The target was a SnoaL-like domain-containing protein from Actinomadura, possibly a single domain of it.

Target sequence: MTAEQAVTDAYTAYWDASPRAAVLPREQGRAVLAPYSEPTHTEKLLDGAANWQRKGVEPWGRVIVHVTSVKVNGHYARVTDCQDVSHAGIARARTHQLIPGTAGSPRVEIAADMLQGADGRWRLKQKMLMGNRCEPSRS

Starting minibinder sequence: MKKLVFEDDDYKVYADQTEKSVLFSIENKKTGKIIYEYELKKNGVKIDEEVLDLIASAIIMNGVSE

Backbone model:
Amino acid sequence: MTAEQAVTDAYTAYWDASPRAAVLPREQGRAVLAPYSEPTHTEKLLDGAANWQRKGVEPWGRVIVHVTSVKVNGHYARVTDCQDVSHAGIARARTHQLIPGTAGSPRVEIAADMLQGADGRWRLKQKMLMGNRCEPSRS
Amino acid sequence: MKKLVFEDDDYKVYADQTEKSVLFSIENKKTGKIIYEYELKKNGVKIDEEVLDLIASAIIMNGVSE
């Protein structure tokens, strides 16, 4: 397995894990995220999850990751992702029903920094939303 | 029709809701600059202010560069 593929797999697994973590008690959510996310980023996500839990909402649906670039330099990697968020949104936790109008955009450009730990795992250090204009396939 | 819908220690988020979309603008409080804009298409659905707050918090949670 190449470093680029390992980074891509870890990045993708983070997006699968994060909505699962967001609906758990904080300590359990931290445990779910620990293989995929650096501690500082984990606490930022859990802060947001706690706010949503207090307000009775939860993540709905799934994002679709379309990694368009991976650049590896030693134990650091930069990922770009033209993510389809149109099948993900915000739901009421009690009913699991999507709140109308909250589904995201079909093309959201995300840049992410990944770090490789001493255990060999690639973890998300930080991410940022870049824009709505990207190609989901490789360009 | 731009409204402040979310604020934390570092950021303010404004929403400008039209019939077809919401434009979110994120202000970095230290610089006073808009550092990110996100358009959400909603196809005629009116989004309550409480829900705009939730969407704004999700934008901040996903990270902005300042």
């Amino acid at each position: 397995m190449t470093a680029e593929q390992a980074v891509t797999d870890a990045y993708t697994a983070y997006w699968d894990a994060s909505p699962r973590a967001a609906v758990l008690p904080r300590e359990q959510g931290r445990a779910v995220l620990a293989p995929y996310s650096e501690p500082t980023h984990t606490e930022k996500l859990l802060d947001g999850a706690a706010n949503w839990q207090r307000k009775g909402v939860e993540p709905w649906g799934r994002v679709i990751v379309h990694v368009t670039s991976v650049k590896v330099n030693g134990h650091y990697a930069r990922v770009t992702d033209c993510q389809d968020v149109s099948h993900a949104g915000i739901a009421r936790a009690r009913t699991h029903q999507l709140i109308p109008g909250t589904a995201g955009s079909p093309r959201v450009e995300i840049a992410a920094d990944m770090l490789q730990g001493a255990d060999g795992r690639w973890r998300l250090k930080q991410k940022m939303l870049m824009g709505n204009r990207c190609e989901p396939s490789r360009s | 029709m731009k409204k402040l819908v979310f604020e934390d220690d570092d950021y303010k988020v404004y929403a400008d809701q039209t019939e077809k979309s919401v434009l979110f603008s994120i202000e970095n409080k230290k610089t006073g600059k808009i550092i990110y804009e996100y358009e959400l298409k909603k196809n005629g659905v009116k989004i309550d202010e409480e829900v705009l707050d939730l969407i704004a918090s999700a934008i901040i949670m996903n990270g902005v560069s300042e």

Every structure and every effect on binding described here was predicted by computation, and none was measured.

## Mutant 1: L40Y

L40Y left predicted affinity essentially unchanged. On the binder's fourth strand, L40 had packed against target loop residue G104, whereas tyrosine hydrogen-bonded to the backbone of target G101 and A103. Binder Y38 lost its hydrogen bonds to target S105, which may have offset the gain. The starting design remained the parent sequence.

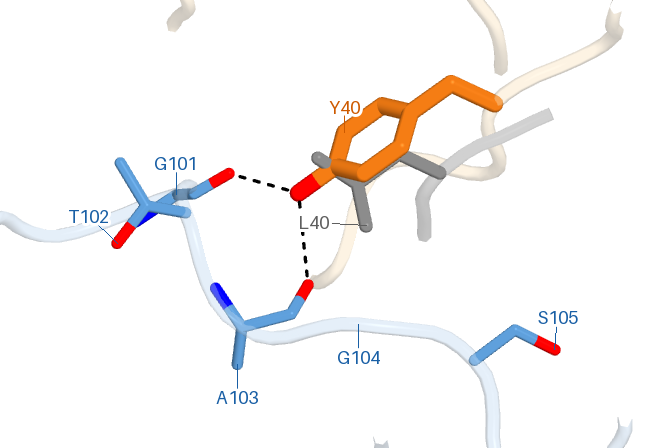
L40Y beside target G101 to S105, with the old side chain gray, the new one orange and target residues blue. In every panel, a dashed line is a polar contact in that particular model; only those that persist from model to model count as bonds in the text.

## Mutant 2: V51I

Predicted affinity fell with V51I. Both side chains at this position in the binder's helix packed against target I99, but binder I55 lost contact with target T102. The extra carbon may have disturbed the fit against this target loop.

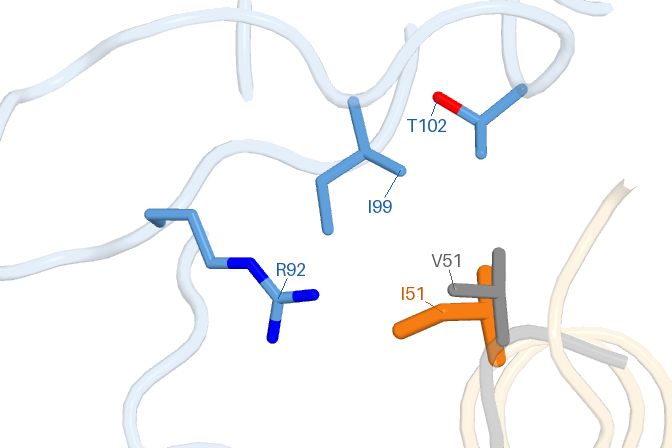
V51I with target R92, I99 and T102.

## Mutant 3: I47S

I47S was predicted to be tolerated. Binder loop residue I47 had rested on target G101, while the small, polar serine found no steady partner. Some hydrogen bonds to target S105 also disappeared, and binder N62 gained packing on target W15. The isoleucine contact appeared dispensable.

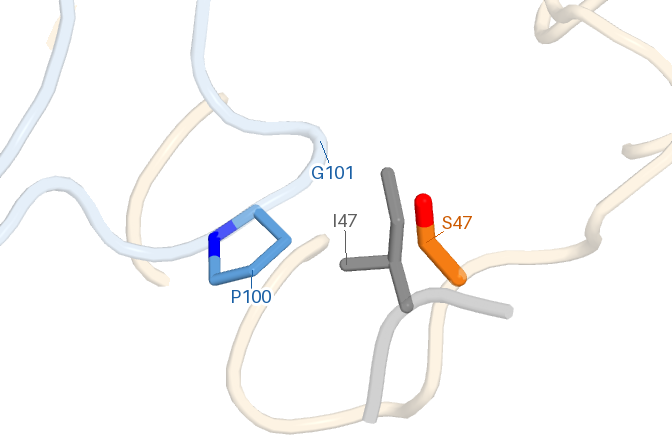
I47S near target P100 and G101.

## Mutant 4: N62D

N62D was computed to be neutral. In the binder's helix, N62 had packed against target strand residues K127 and L129. Aspartate instead made a backbone hydrogen bond to K127, with no salt bridge to make use of its new charge.

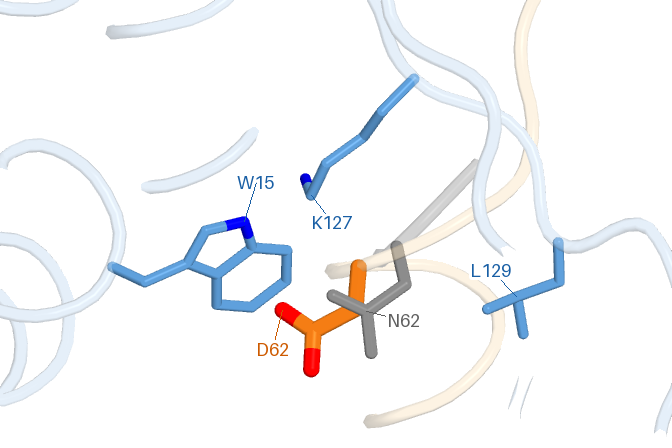
N62D with target W15, K127 and L129.

## Mutant 5: M61A

M61A was predicted to be damaging. The binder's helical M61 had lain against G48 in a target helix, while alanine only grazed target K127. Glycine leaves an exposed patch that a long side chain can cover, and alanine was probably too short to do so. Other contacts shifted too, including loss of the salt bridge between binder E50 and target R92.

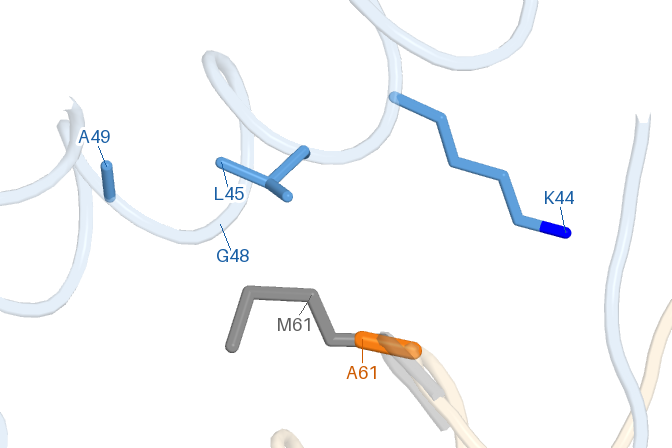
M61A facing target K44, L45, G48 and A49.

## Mutant 6: Y38H

With Y38H, predicted affinity fell. From the binder's fourth strand, Y38 had hydrogen-bonded to both the backbone and side chain of target S105, and packed against S105 and target N132. The shorter histidine only brushed N132, apparently giving up these interactions without a replacement.

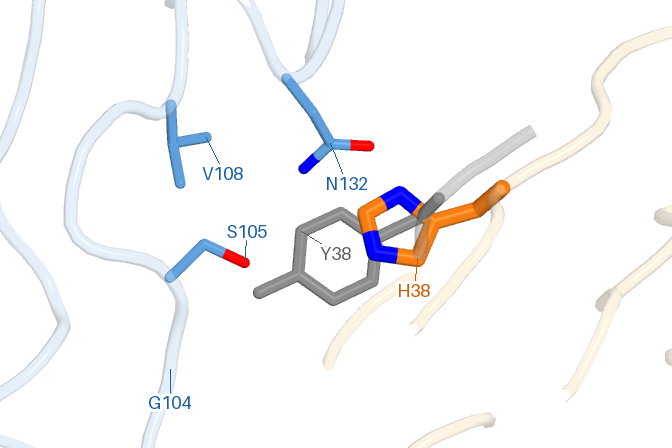
Y38H with target G104, S105, V108 and N132.

## Mutant 7: L54M

L54M was computed to be unfavorable. Like leucine, methionine packed from the binder's helix against target K55 and V57. Binder M61 gained contact with target L45, but the fourth strand lost some of its hold on target G104 and S105. Branched leucine may have seated the helix better than flexible methionine.

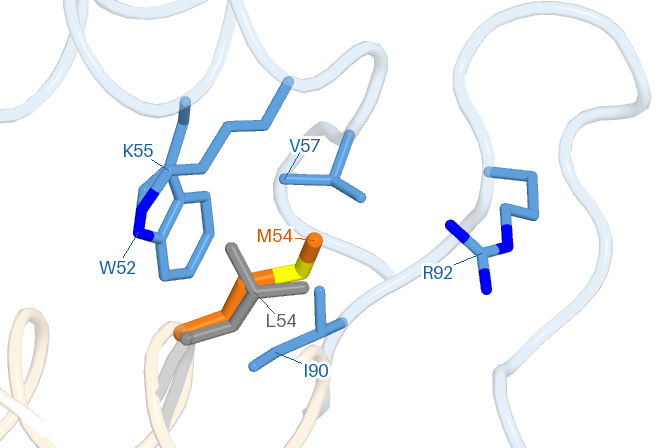
L54M among target W52, K55, V57, I90 and R92.

## Mutant 8: Y38D

Y38D made little difference to predicted affinity. Aspartate gave up the tyrosine's contacts with target S105 but hydrogen-bonded to target N132, and binder N62 gained a backbone hydrogen bond to target K127. Histidine had made no comparable bond to N132, suggesting that this position needed a firm polar contact more than an aromatic ring.

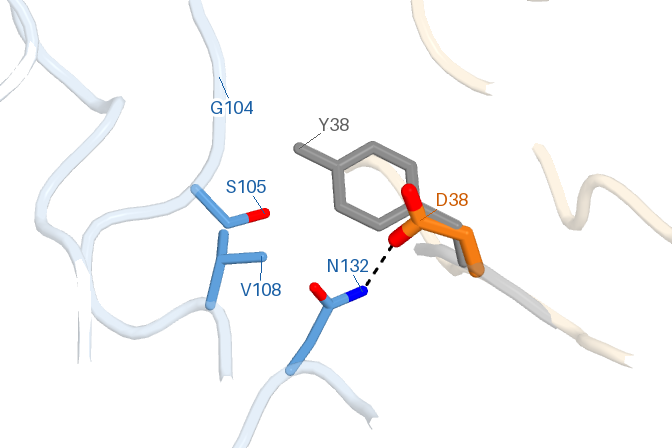
Y38D with target G104, S105, V108 and N132.

## Mutant 9: I47T

I47T lowered predicted affinity. Like serine, threonine lost the contact with target G101, and hydrogen bonds to target S105 dropped away. This time binder V51 also left target I99, but the contacts did not clearly explain why two similar side chains fared differently.

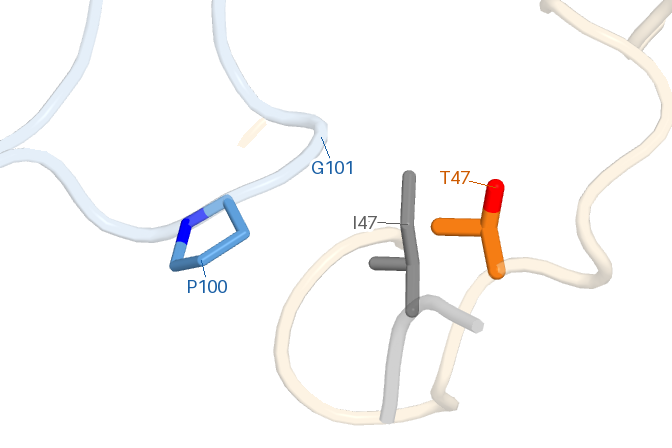
I47T near target P100 and G101.

## Mutant 10: I55M

Predicted affinity held steady with I55M. Methionine preserved the packing of this binder helix position against target T102, suggesting that either hydrophobic shape suited it. Binder Y38 and E39 each lost a hydrogen bond to target S105 without an evident cost.

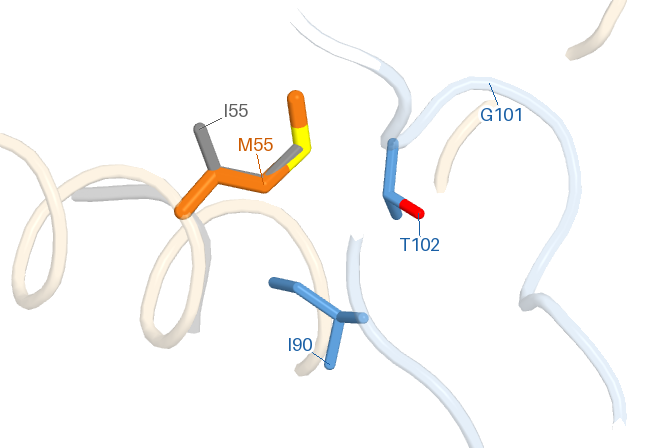
I55M with target I90, G101 and T102.

## Mutant 11: L54W

L54W was predicted to be damaging. Tryptophan kept the leucine's contacts with target K55 and V57 and also reached target I99, while binder E50 lost its salt bridge to target R92. Together with L54M, this suggested that the site preferred leucine's compact shape to a longer or bulkier one.

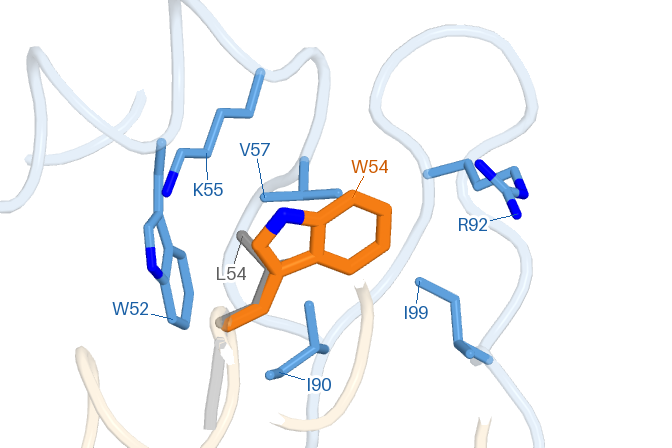
L54W among target W52, K55, V57, I90, R92 and I99.

## Mutant 12: M61Y

M61Y was predicted to be tolerated. Tyrosine still covered target G48 and extended to target D47, while binder N62 traded its packing for a backbone hydrogen bond to target K127. Set beside M61A, the result suggested that position 61 needed enough bulk to reach the target helix.

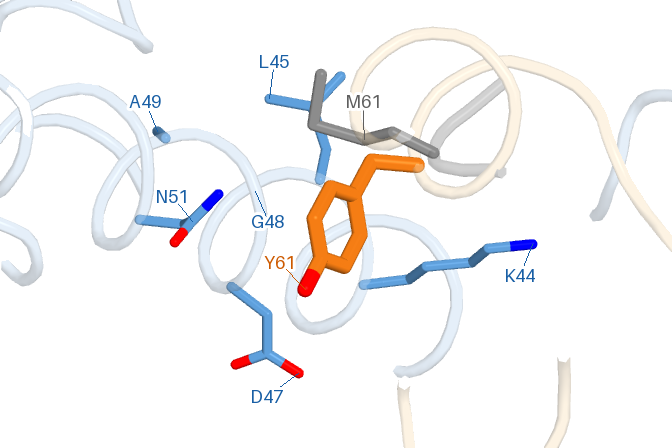
M61Y facing target K44, L45, D47, G48, A49 and N51.

## Mutant 13: E39S

The computed effect of E39S was negligible. This residue on the binder's fourth strand made a backbone hydrogen bond in both versions, to target S105 as glutamate and to target N132 as serine. Its side chain therefore seemed to matter little.

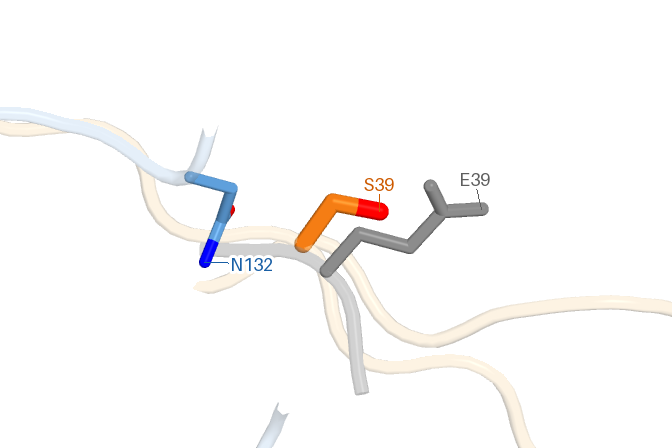
E39S beside target N132.

## Mutant 14: E50R

E50R left predicted affinity about where it was. The glutamate in the binder's helix had formed a salt bridge with target R92, and arginine made no lasting target contact. Salt bridges exposed to water often contribute little, which could explain why even a charge reversal was tolerated.

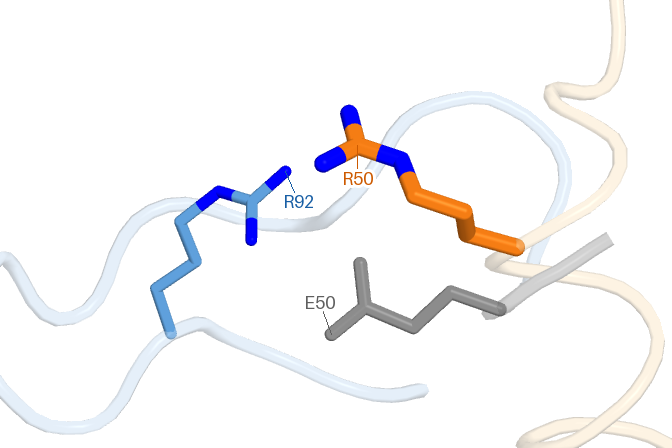
E50R beside target R92.

## Mutant 15: S57V

S57V was computed to be neither favorable nor unfavorable. Serine in the binder's helix had hydrogen-bonded to target W52, whereas valine packed against target G48, N51 and W52. Binder L54 gained a backbone hydrogen bond to W52, while some bonds to target S105 were lost. The gains and losses apparently balanced.

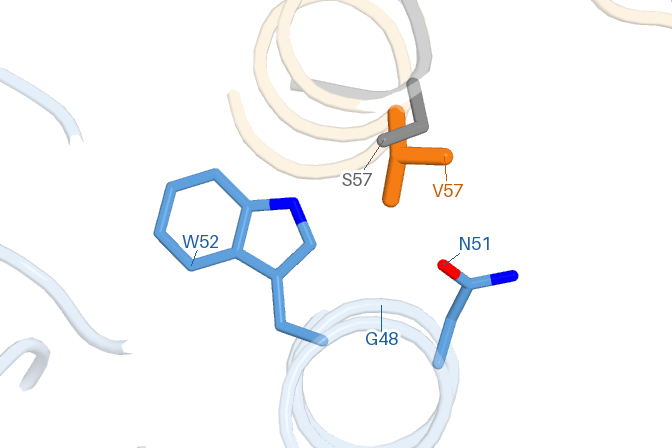
S57V with target G48, N51 and W52.

## Mutant 16: G63A

Predicted affinity rose with G63A. This position near the end of the binder's helix kept its backbone-to-backbone hydrogen bond with target L129. Binder Y38 gained packing on target V108 and L129, and binder M61 on target L45, although binder V45 and N62 lost some contacts. Alanine favors helices more than glycine does and may have steadied this end against the target strand. The mutant became the parent sequence.

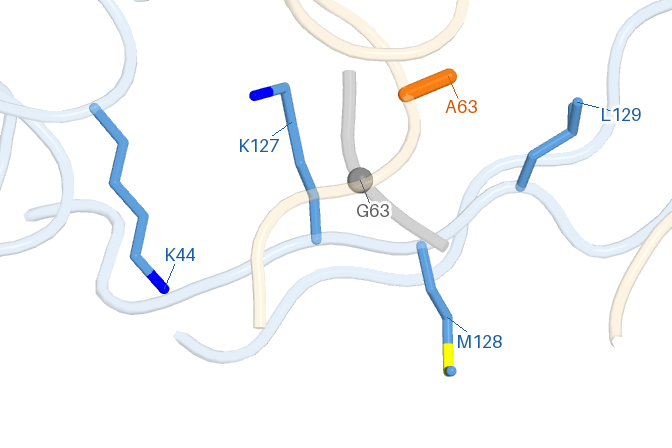
G63A with target K44, K127, M128 and L129.

## Mutant 17: E37L

Added to the G63A parent sequence, E37L was predicted to be advantageous. E37, on the binder's fourth strand, had no steady target contact, and leucine only skimmed target L129 and G131. Binder V45 gained packing on target P100 and G101, while binder V51 lost target I99. Such faint direct contact did not explain the gain, though removing a charge near a hydrophobic patch may have helped. The mutation was kept.

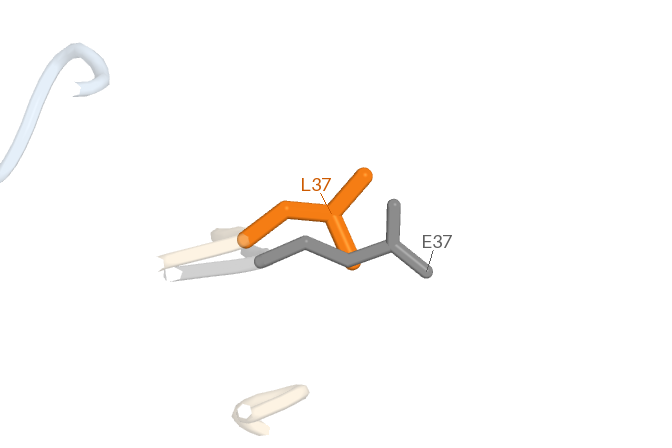
E37L, with no target residue close enough to be drawn.

## The resulting design

The best design carried G63A and E37L. It had higher predicted affinity than the starting sequence and a confidently modelled interface.

Final sequence: MKKLVFEDDDYKVYADQTEKSVLFSIENKKTGKIIYLYELKKNGVKIDEEVLDLIASAIIMNAVSE

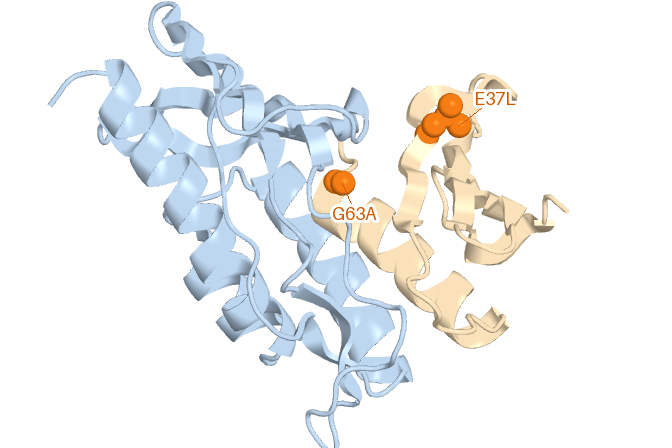
The final complex, with the target pale blue, the binder pale orange and the mutated side chains as orange spheres.

## What the predictions favor

In the models, the binder's helix and fourth strand carried most of the interface. Along the helix, the predictions favored leucine at 54 against target V57 and a large side chain, methionine or tyrosine, at 61 over target G48. They preferred valine to isoleucine at 51, and alanine to glycine at 63, where the backbone bonded to target L129. Binder positions 55 and 57 each accepted an alternative that maintained contact with target T102 and W52, respectively.

On the strand, the predictions favored a residue at 38 able to hydrogen-bond to target S105 or N132, as tyrosine and aspartate did, and leucine over glutamate at 37. The charges at binder positions 39 and 50 appeared dispensable.

The changes to avoid, by these predictions, were shrinking 61 to alanine, enlarging 51 or 54, and placing histidine at 38 or threonine at 47. Reaching more target residues did not by itself raise predicted affinity, and both gains came from hydrophobic substitutions at positions whose original residues had no steady side-chain contact with the target.